How can an antibody grip a mostly helical surface where greasy side chains sit among charged and polar ones? It has to cover the nonpolar patches while leaving each polar group either a partner or access to water. That is the problem posed by this target, an HTH arsR-type domain-containing protein from Pseudomonadota.

The target sequence is: MTRIPKEKIISASEGLRAIAHEVRLSVLCNLLNGPMCVQELMEATGAAQSNLSQHLAKMRLMGVICNEKRGQQVYYRIANPAFSELVHALQNIYCPEMCKIAVKEG

The starting antibody Fv is: VH: EVQLVESGGGLVQPGGSLRLSCAASGFDVENRSIHWVRQAPGKGLEWVGWILAFFLLTNYADSVKGRFTISADTSKNTAYLQMNSLRAEDTAVYYCARLKLLYSSGGKASFFFVYWGQGTLVTVSS VL: DIQMTQSPSSLSASVGDRVTITCRASQDIYDRLAWYQQKPGKAPKLLIYSADNLLSGVPSRFSGSGSGTDFTLTISSLQPEDFATYYCQQNLKLPWTFGQGTKVEIK

Here is the predicted structure of the unmutated complex.
Amino acid sequence: MTRIPKEKIISASEGLRAIAHEVRLSVLCNLLNGPMCVQELMEATGAAQSNLSQHLAKMRLMGVICNEKRGQQVYYRIANPAFSELVHALQNIYCPEMCKIAVKEG
Amino acid sequence: EVQLVESGGGLVQPGGSLRLSCAASGFDVENRSIHWVRQAPGKGLEWVGWILAFFLLTNYADSVKGRFTISADTSKNTAYLQMNSLRAEDTAVYYCARLKLLYSSGGKASFFFVYWGQGTLVTVSS
Amino acid sequence: DIQMTQSPSSLSASVGDRVTITCRASQDIYDRLAWYQQKPGKAPKLLIYSADNLLSGVPSRFSGSGSGTDFTLTISSLQPEDFATYYCQQNLKLPWTFGQGTKVEIK
Repeated sequence: MTRIPKEKIISASEGLRAIAHEVRLSVLCNLLNGPMCVQELMEATGAAQSNLSQHLAKMRLMGVICNEKRGQQVYYRIANPAFSELVHALQNIYCPEMCKIAVKEG
Repeated sequence: EVQLVESGGGLVQPGGSLRLSCAASGFDVENRSIHWVRQAPGKGLEWVGWILAFFLLTNYADSVKGRFTISADTSKNTAYLQMNSLRAEDTAVYYCARLKLLYSSGGKASFFFVYWGQGTLVTVSS
Repeated sequence: DIQMTQSPSSLSASVGDRVTITCRASQDIYDRLAWYQQKPGKAPKLLIYSADNLLSGVPSRFSGSGSGTDFTLTISSLQPEDFATYYCQQNLKLPWTFGQGTKVEIK
């Protein structure tokens, strides 16, 4: 049997906390399909820019997403592929339509 | 450059145990799931289970649940399939496999088994 | 669990023939369907993903169609190297399940 180092348990817990929010899950679902800029994420998630920016900043800080500049625009993508696989697993548990539901800011 | 190599197969008696290894290269086992798929001689493919080590997630087919355990040693970049209480129907070639995210013409993404090892044979016989 | 049923279980065909293999899911799986080719002694090889997308490097004589519960793999002009067993697989829900396979034999 494998003994799990405490730091791995903490890291996994921090990763789950980083996505445990309706806006952040919607961001991940949309980024599964490829990089997106802030305006595209606003349209897809239904979140206001200031609210979305706060969530994106948190997700970047926690290593969930990263960004890259393409000309004058900033695109976001999933940084650690484990989160792509996690979102896919959540679709397997809940439903394939989970990622297409826009989330109203609230 | 992505490679998976299974090892540890062999002959074992019913009720016995065996541990298979899946050595990975070209990616980190911590950040990508490893799946086990088996194929009984002359039969089709059966998904056995998976591990996503980063989140400490595992899941198993009902046929092996309680008897098989999947684990990973990220320092060795290797996944393991511990098989206990083996039965004759567990006789199979065991593959480890990794998913790749692929995009459809409509822009949607999903995961599919693109990377496979060569397999290792487990024979459960008295 | 989602059951995947392939038809036929085996078939014999000549080089140049058009071959059609079907796969039925026990429930709606949308386009979450893959087709694999497996030759004796080898691991499966992905051909078609998301029902109708050809993986890069796979010959264009292979094509897939369908959605929902009924899916089809077509080989437009069978070649000697296409002698193999073909499997469909759903990737909608765990446990991921495969069809029982279709063995294509050359006459």

Binder residues are marked heavy or light, and numbering runs sequentially along each chain instead of following an antibody scheme. Every structure and binding outcome described here comes from computational prediction, not from measurement.

What happens when the starting design takes heavy F55L and light Y30R?

The candidate ranks worse and is dropped. In CDR-H2, heavy F55 lies against target G15, L16, A82, F83 and L86, and the smaller leucine reaches only the last three. In CDR-L1, arginine only grazes target P96, where tyrosine rests against it. Either loss of packing could be responsible, despite a new hydrogen bond from heavy N31 to target N80.

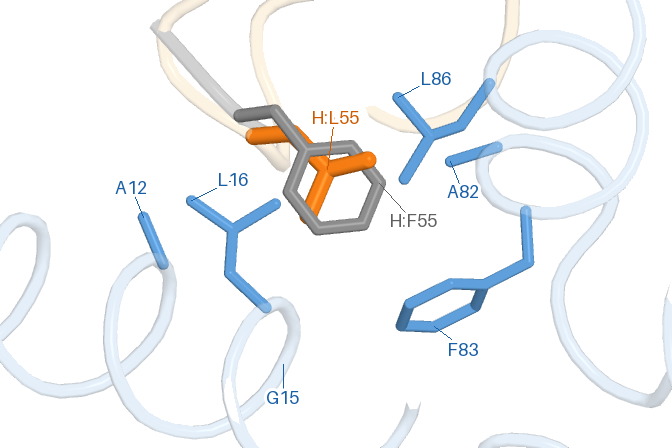
Heavy F55L, with the old side chain gray, the new one orange, and target residues including G15, L16 and F83 blue. Only one of the repeated predictions is pictured each time, with dashes for its possible hydrogen bonds; only those that persist from model to model count as bonds in the text.

How does heavy F111G fare together with light Y30E?

Predicted binding is weaker, so neither is kept. The ring of heavy F111, in CDR-H3, covers target S84, E85 and H88, whereas glycine offers just a backbone hydrogen bond to H88. Light E30 also gives up most of the contact with target P96. Removing two aromatic surfaces probably costs more than that bond returns.

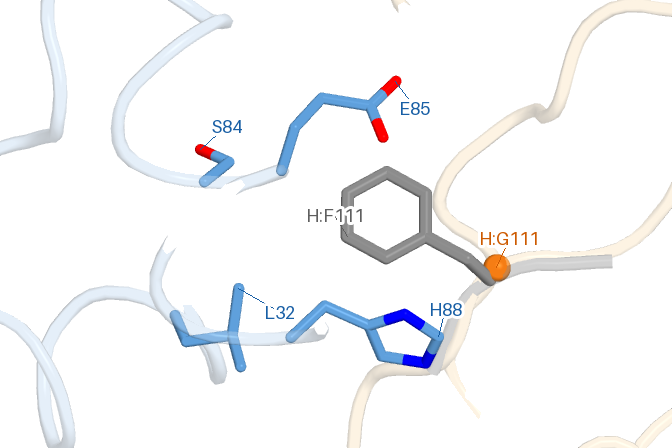
Heavy F111G beside target L32, S84, E85 and H88.

What about heavy F55W with heavy G107A?

Predicted affinity is essentially unchanged, and the starting design stays. Tryptophan keeps the phenylalanine's partners, adds target A12 and hydrogen bonds to the backbone of target A82, though heavy L52 loses its contact with A82. Heavy position 107 only skims target N33 with either residue. The larger ring appears to fit without a net benefit.

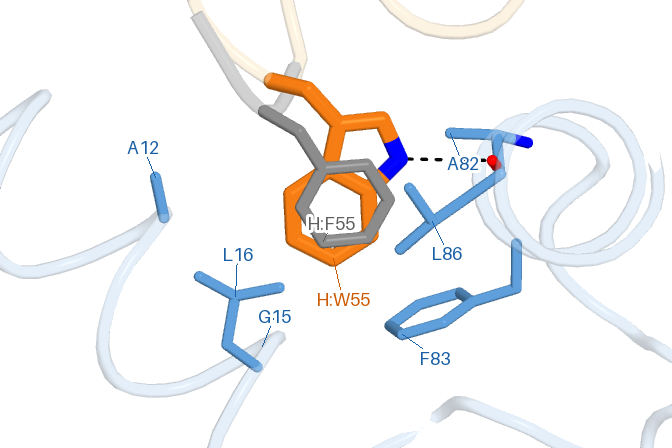
Heavy F55W among target A12, G15, L16, A82, F83 and L86.

What follows from heavy S33D and light R32E?

This candidate ranks far worse and is discarded. Heavy S33, in CDR-H1, hydrogen bonds to target E85 through both backbone and side chain, while light R32 brushes target H88, Q91 and P96. The altered complex cannot be modelled reliably, so its contacts are unknown. Repulsion between the new aspartate and target E85 is a plausible cause, but both replacements make the binder more negative.

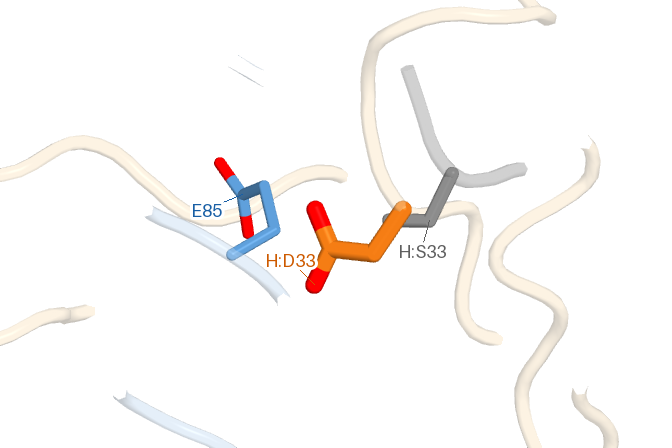
Heavy S33D and target E85.

Where do heavy F54R and light K93I leave the design?

It ranks about the same, and neither is adopted. Heavy F54 touches target A82 and F83; arginine keeps A82 and hydrogen bonds to the backbone of target S11. Light position 93 remains in marginal contact with target N92. Elsewhere, heavy N31 gains a hydrogen bond to target N80 and heavy S110 loses one to target H88, so the changes may cancel.

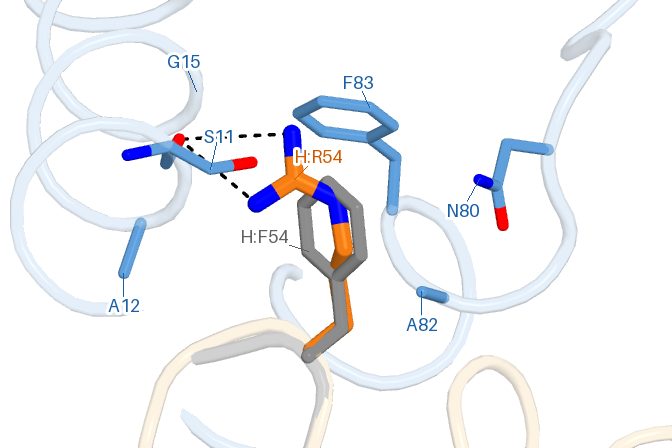
Heavy F54R near target S11, A82 and F83.

What is the effect of heavy Y103H plus heavy F111W?

Predicted affinity decreases, and the pair is set aside. Both new CDR-H3 rings keep the old partners: target N33 for histidine, and target S84, E85 and H88 for tryptophan. The hydrogen bond from heavy S110 to target H88 disappears, but the previous candidate loses it too without ranking worse, so the contacts do not clearly explain this result.

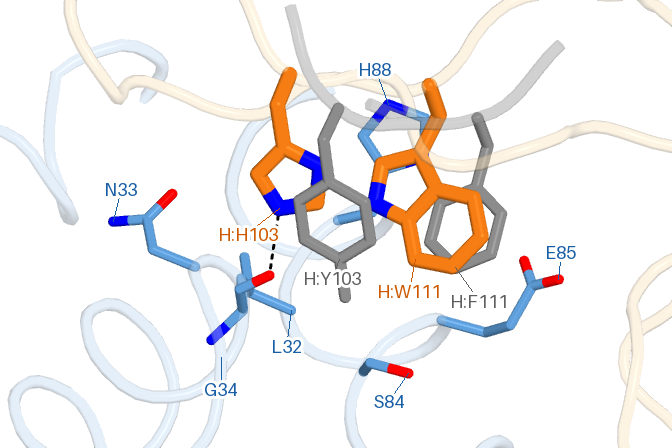
Heavy F111W and Y103H with target N33, S84, E85 and H88.

Suppose the replacements are light Y30V and light L92I?

Predicted binding hardly shifts, and the starting design remains the best design so far. Both original residues lean on target P96. Valine has no lasting target contact, and isoleucine merely grazes target N92. Packing on P96 therefore seems dispensable, which points toward the heavy replacements as the trouble in the first two candidates.

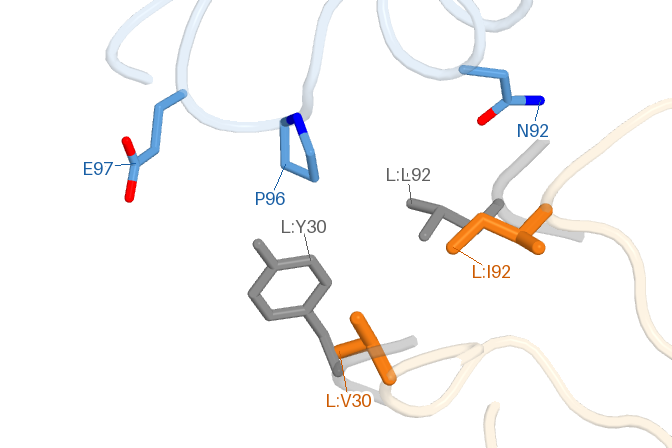
Light L92I and Y30V near target N92, P96 and E97.

How do heavy R32Y and heavy F111L compare with the starting design?

They rank worse and are not retained. Tyrosine meets target P81 just as arginine does, while leucine holds target E85 and H88 but loses S84. Glycine, tryptophan and leucine at heavy 111 all appear in poorer candidates, suggesting that phenylalanine has the best-fitting shape, although each comes with a second replacement.

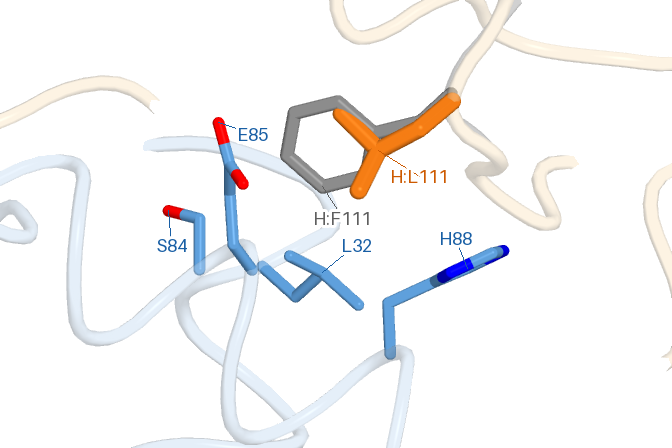
Heavy F111L beside target L32, S84, E85 and H88.

What comes of heavy S33L with light N91D?

Predicted binding is stronger, making this the best design so far. Heavy L33 gives up serine's side-chain hydrogen bond to target E85, keeps the backbone one, and settles against target E85 and A89. In CDR-L3, light N91 barely reaches target H88 and N92, whereas aspartate makes a backbone hydrogen bond to N92.

Nearby, heavy R32 gains a salt bridge with target E85, and heavy L52 trades target A82 for L86. Heavy N31 loses contact with target P81, and heavy S110 its bond to target H88. Added nonpolar packing and a charged partner for E85 may outweigh those losses, but neither replacement can be credited alone.

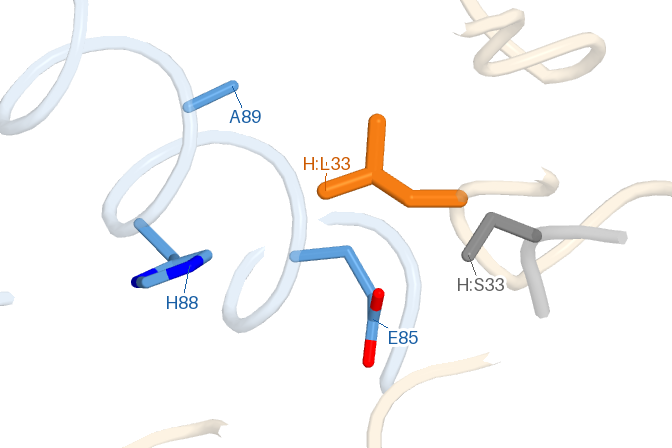
Heavy S33L with target E85, H88 and A89.

On this new background, what do heavy N31Y and light L92Y do?

The ranking stays roughly level, so neither carries forward. Heavy Y31 keeps asparagine's contact with target A82, adds a backbone hydrogen bond there and reaches target N80. Light Y92 still rests on target P96 but exchanges a backbone hydrogen bond to target N92 for a bond to target E97. The extra contacts bring no evident advantage.

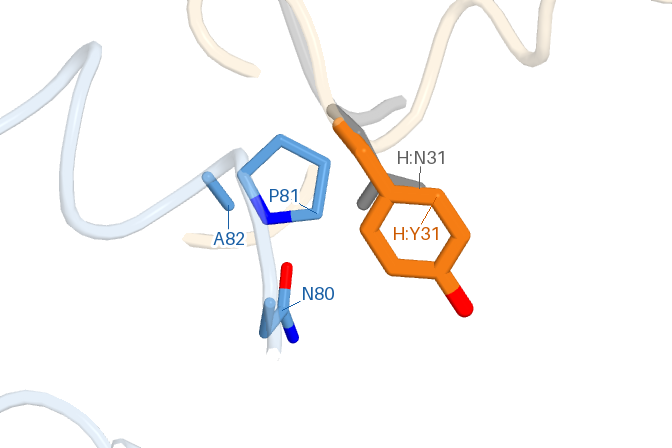
Heavy N31Y next to target N80, P81 and A82.

And if heavy F55T is combined with heavy A109Y?

Predicted affinity decreases sharply, and the candidate is rejected. Threonine retains target L16 and L86 but loses G15, A82 and F83. Heavy Y109 abandons alanine's packing and backbone hydrogen bond at target N33, instead touching target L32 and bonding to Q91. Heavy L52 and F111 both lose target E85, although heavy Y103 gains a bond to the backbone of target L32. As with leucine, a smaller residue at heavy 55 probably leaves the hydrophobic patch poorly covered, and the bulk at heavy 109 may add to the cost.

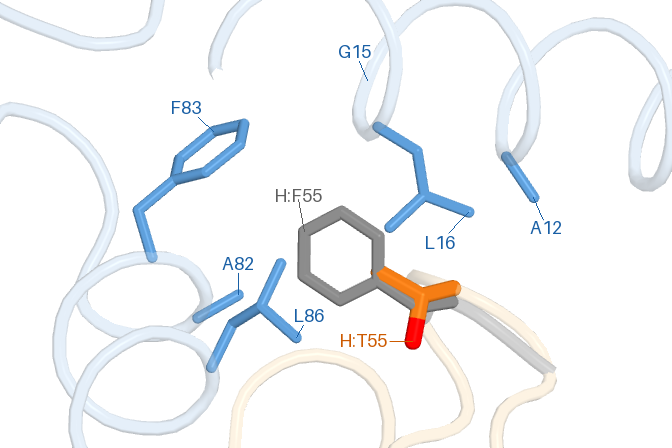
Heavy F55T among target G15, L16, A82, F83 and L86.

How does the design respond to heavy E30R and heavy G107P?

There is little change in predicted affinity, and neither is kept. Heavy E30 forms a salt bridge with target K8, while arginine only brushes target S11. The hydrogen bond from heavy T74 to target K8 also goes. Proline, like glycine, scarcely meets target N33. The polar links to K8 seem to contribute little, perhaps because water competes for them.

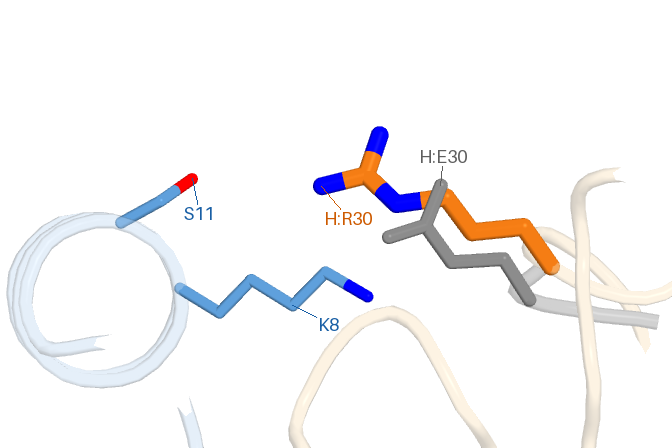
Heavy E30R near target K8 and S11.

What happens when heavy R32Y is paired with heavy N59F?

The candidate ranks better, and both carry forward. Heavy Y32 lies against target P81 and E85 as arginine does, without the salt bridge, and heavy F111 loses its contact with E85. In CDR-H2, phenylalanine covers target I93, which asparagine hardly reaches. Burying that isoleucine is a reasonable explanation, though the tyrosine may also contribute.

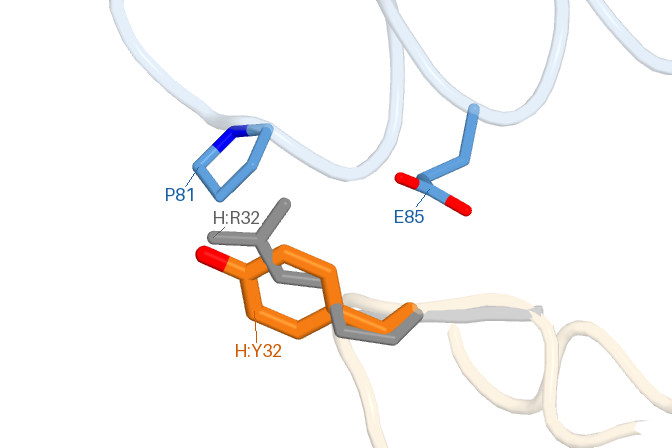
Heavy R32Y beside target P81 and E85.

What about heavy L56G together with the reversal heavy F59N?

Predicted binding is weaker, so leucine and phenylalanine stay. Heavy L56 nestles against target I4, K8, I9 and A12, while glycine retains only a glancing contact with I4. Asparagine largely uncovers target I93 again, and heavy F54 loses target F83. New contacts from heavy E30 to target K8 and heavy F55 to target A12 apparently cannot offset the lost hydrophobic packing.

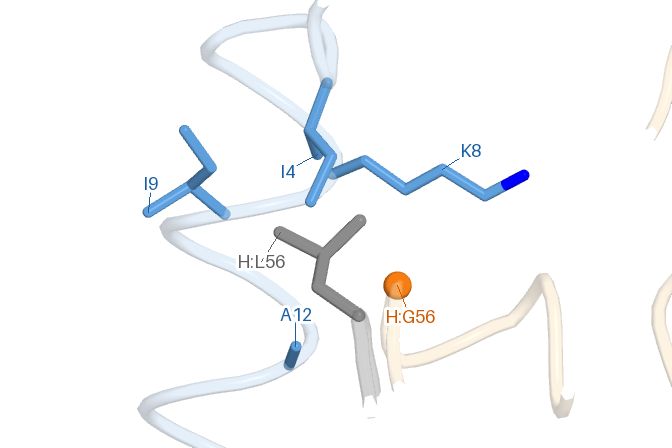
Heavy L56G with target I4, K8, I9 and A12.

How do heavy F54K and light W96L fare?

Predicted affinity increases, and both are adopted. Lysine keeps target A82 but loses F83. Light W96, in CDR-L3, lies against target H88 and N92, whereas leucine only skims N92. Meanwhile, heavy N31 gains contact with target A82, and light D91 hydrogen bonds to target H88. Removing the bulky ring may let that aspartate reach the histidine, but the replaced residues' own contacts do not explain the gain.

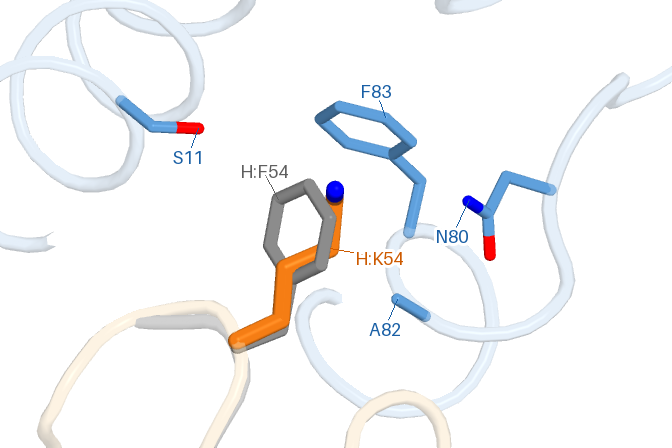
Heavy F54K near target S11, N80, A82 and F83.

Which design is best overall?

It is this last candidate, carrying heavy R32Y, S33L, F54K and N59F with light N91D and W96L. It ranks far better than the start, and its interface is predicted with confidence.

Its sequence is: VH: EVQLVESGGGLVQPGGSLRLSCAASGFDVENYLIHWVRQAPGKGLEWVGWILAKFLLTFYADSVKGRFTISADTSKNTAYLQMNSLRAEDTAVYYCARLKLLYSSGGKASFFFVYWGQGTLVTVSS VL: DIQMTQSPSSLSASVGDRVTITCRASQDIYDRLAWYQQKPGKAPKLLIYSADNLLSGVPSRFSGSGSGTDFTLTISSLQPEDFATYYCQQDLKLPLTFGQGTKVEIK

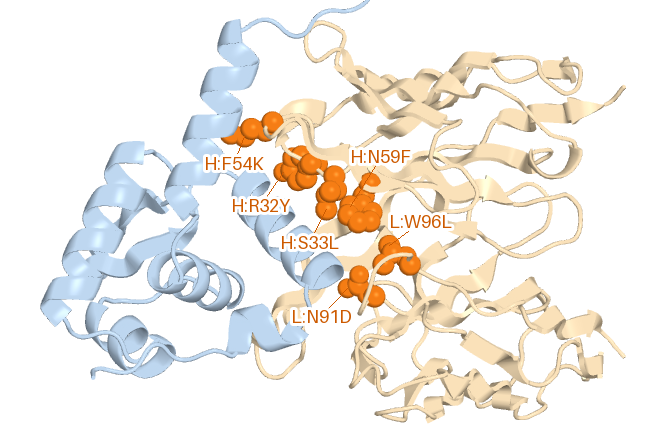
The whole final complex, with the target pale blue, the binder pale orange and side chains that differ from the start as orange spheres.

So what does this target want from a binder?

The predictions favor a largely hydrophobic heavy-chain surface: a large aromatic at heavy 55 over target L16, F83 and L86, leucine at heavy 56 against target I4, I9 and A12, and phenylalanine at heavy 111 by target S84 and H88. Better-ranked designs add leucine at heavy 33 against target E85 and A89, and phenylalanine at heavy 59 on target I93. They also supply polar partners, notably light D91 for target H88 and backbone hydrogen bonds to target N33, E85 and N92.

Heavy 54 accepts a long basic side chain, and light 30 and 96 need not be aromatic. The predictions argue against shrinking heavy 55, 56 or 111, and against introducing acids at heavy 33 and light 32 together. Because the replacements come in pairs, each single-position preference remains an inference.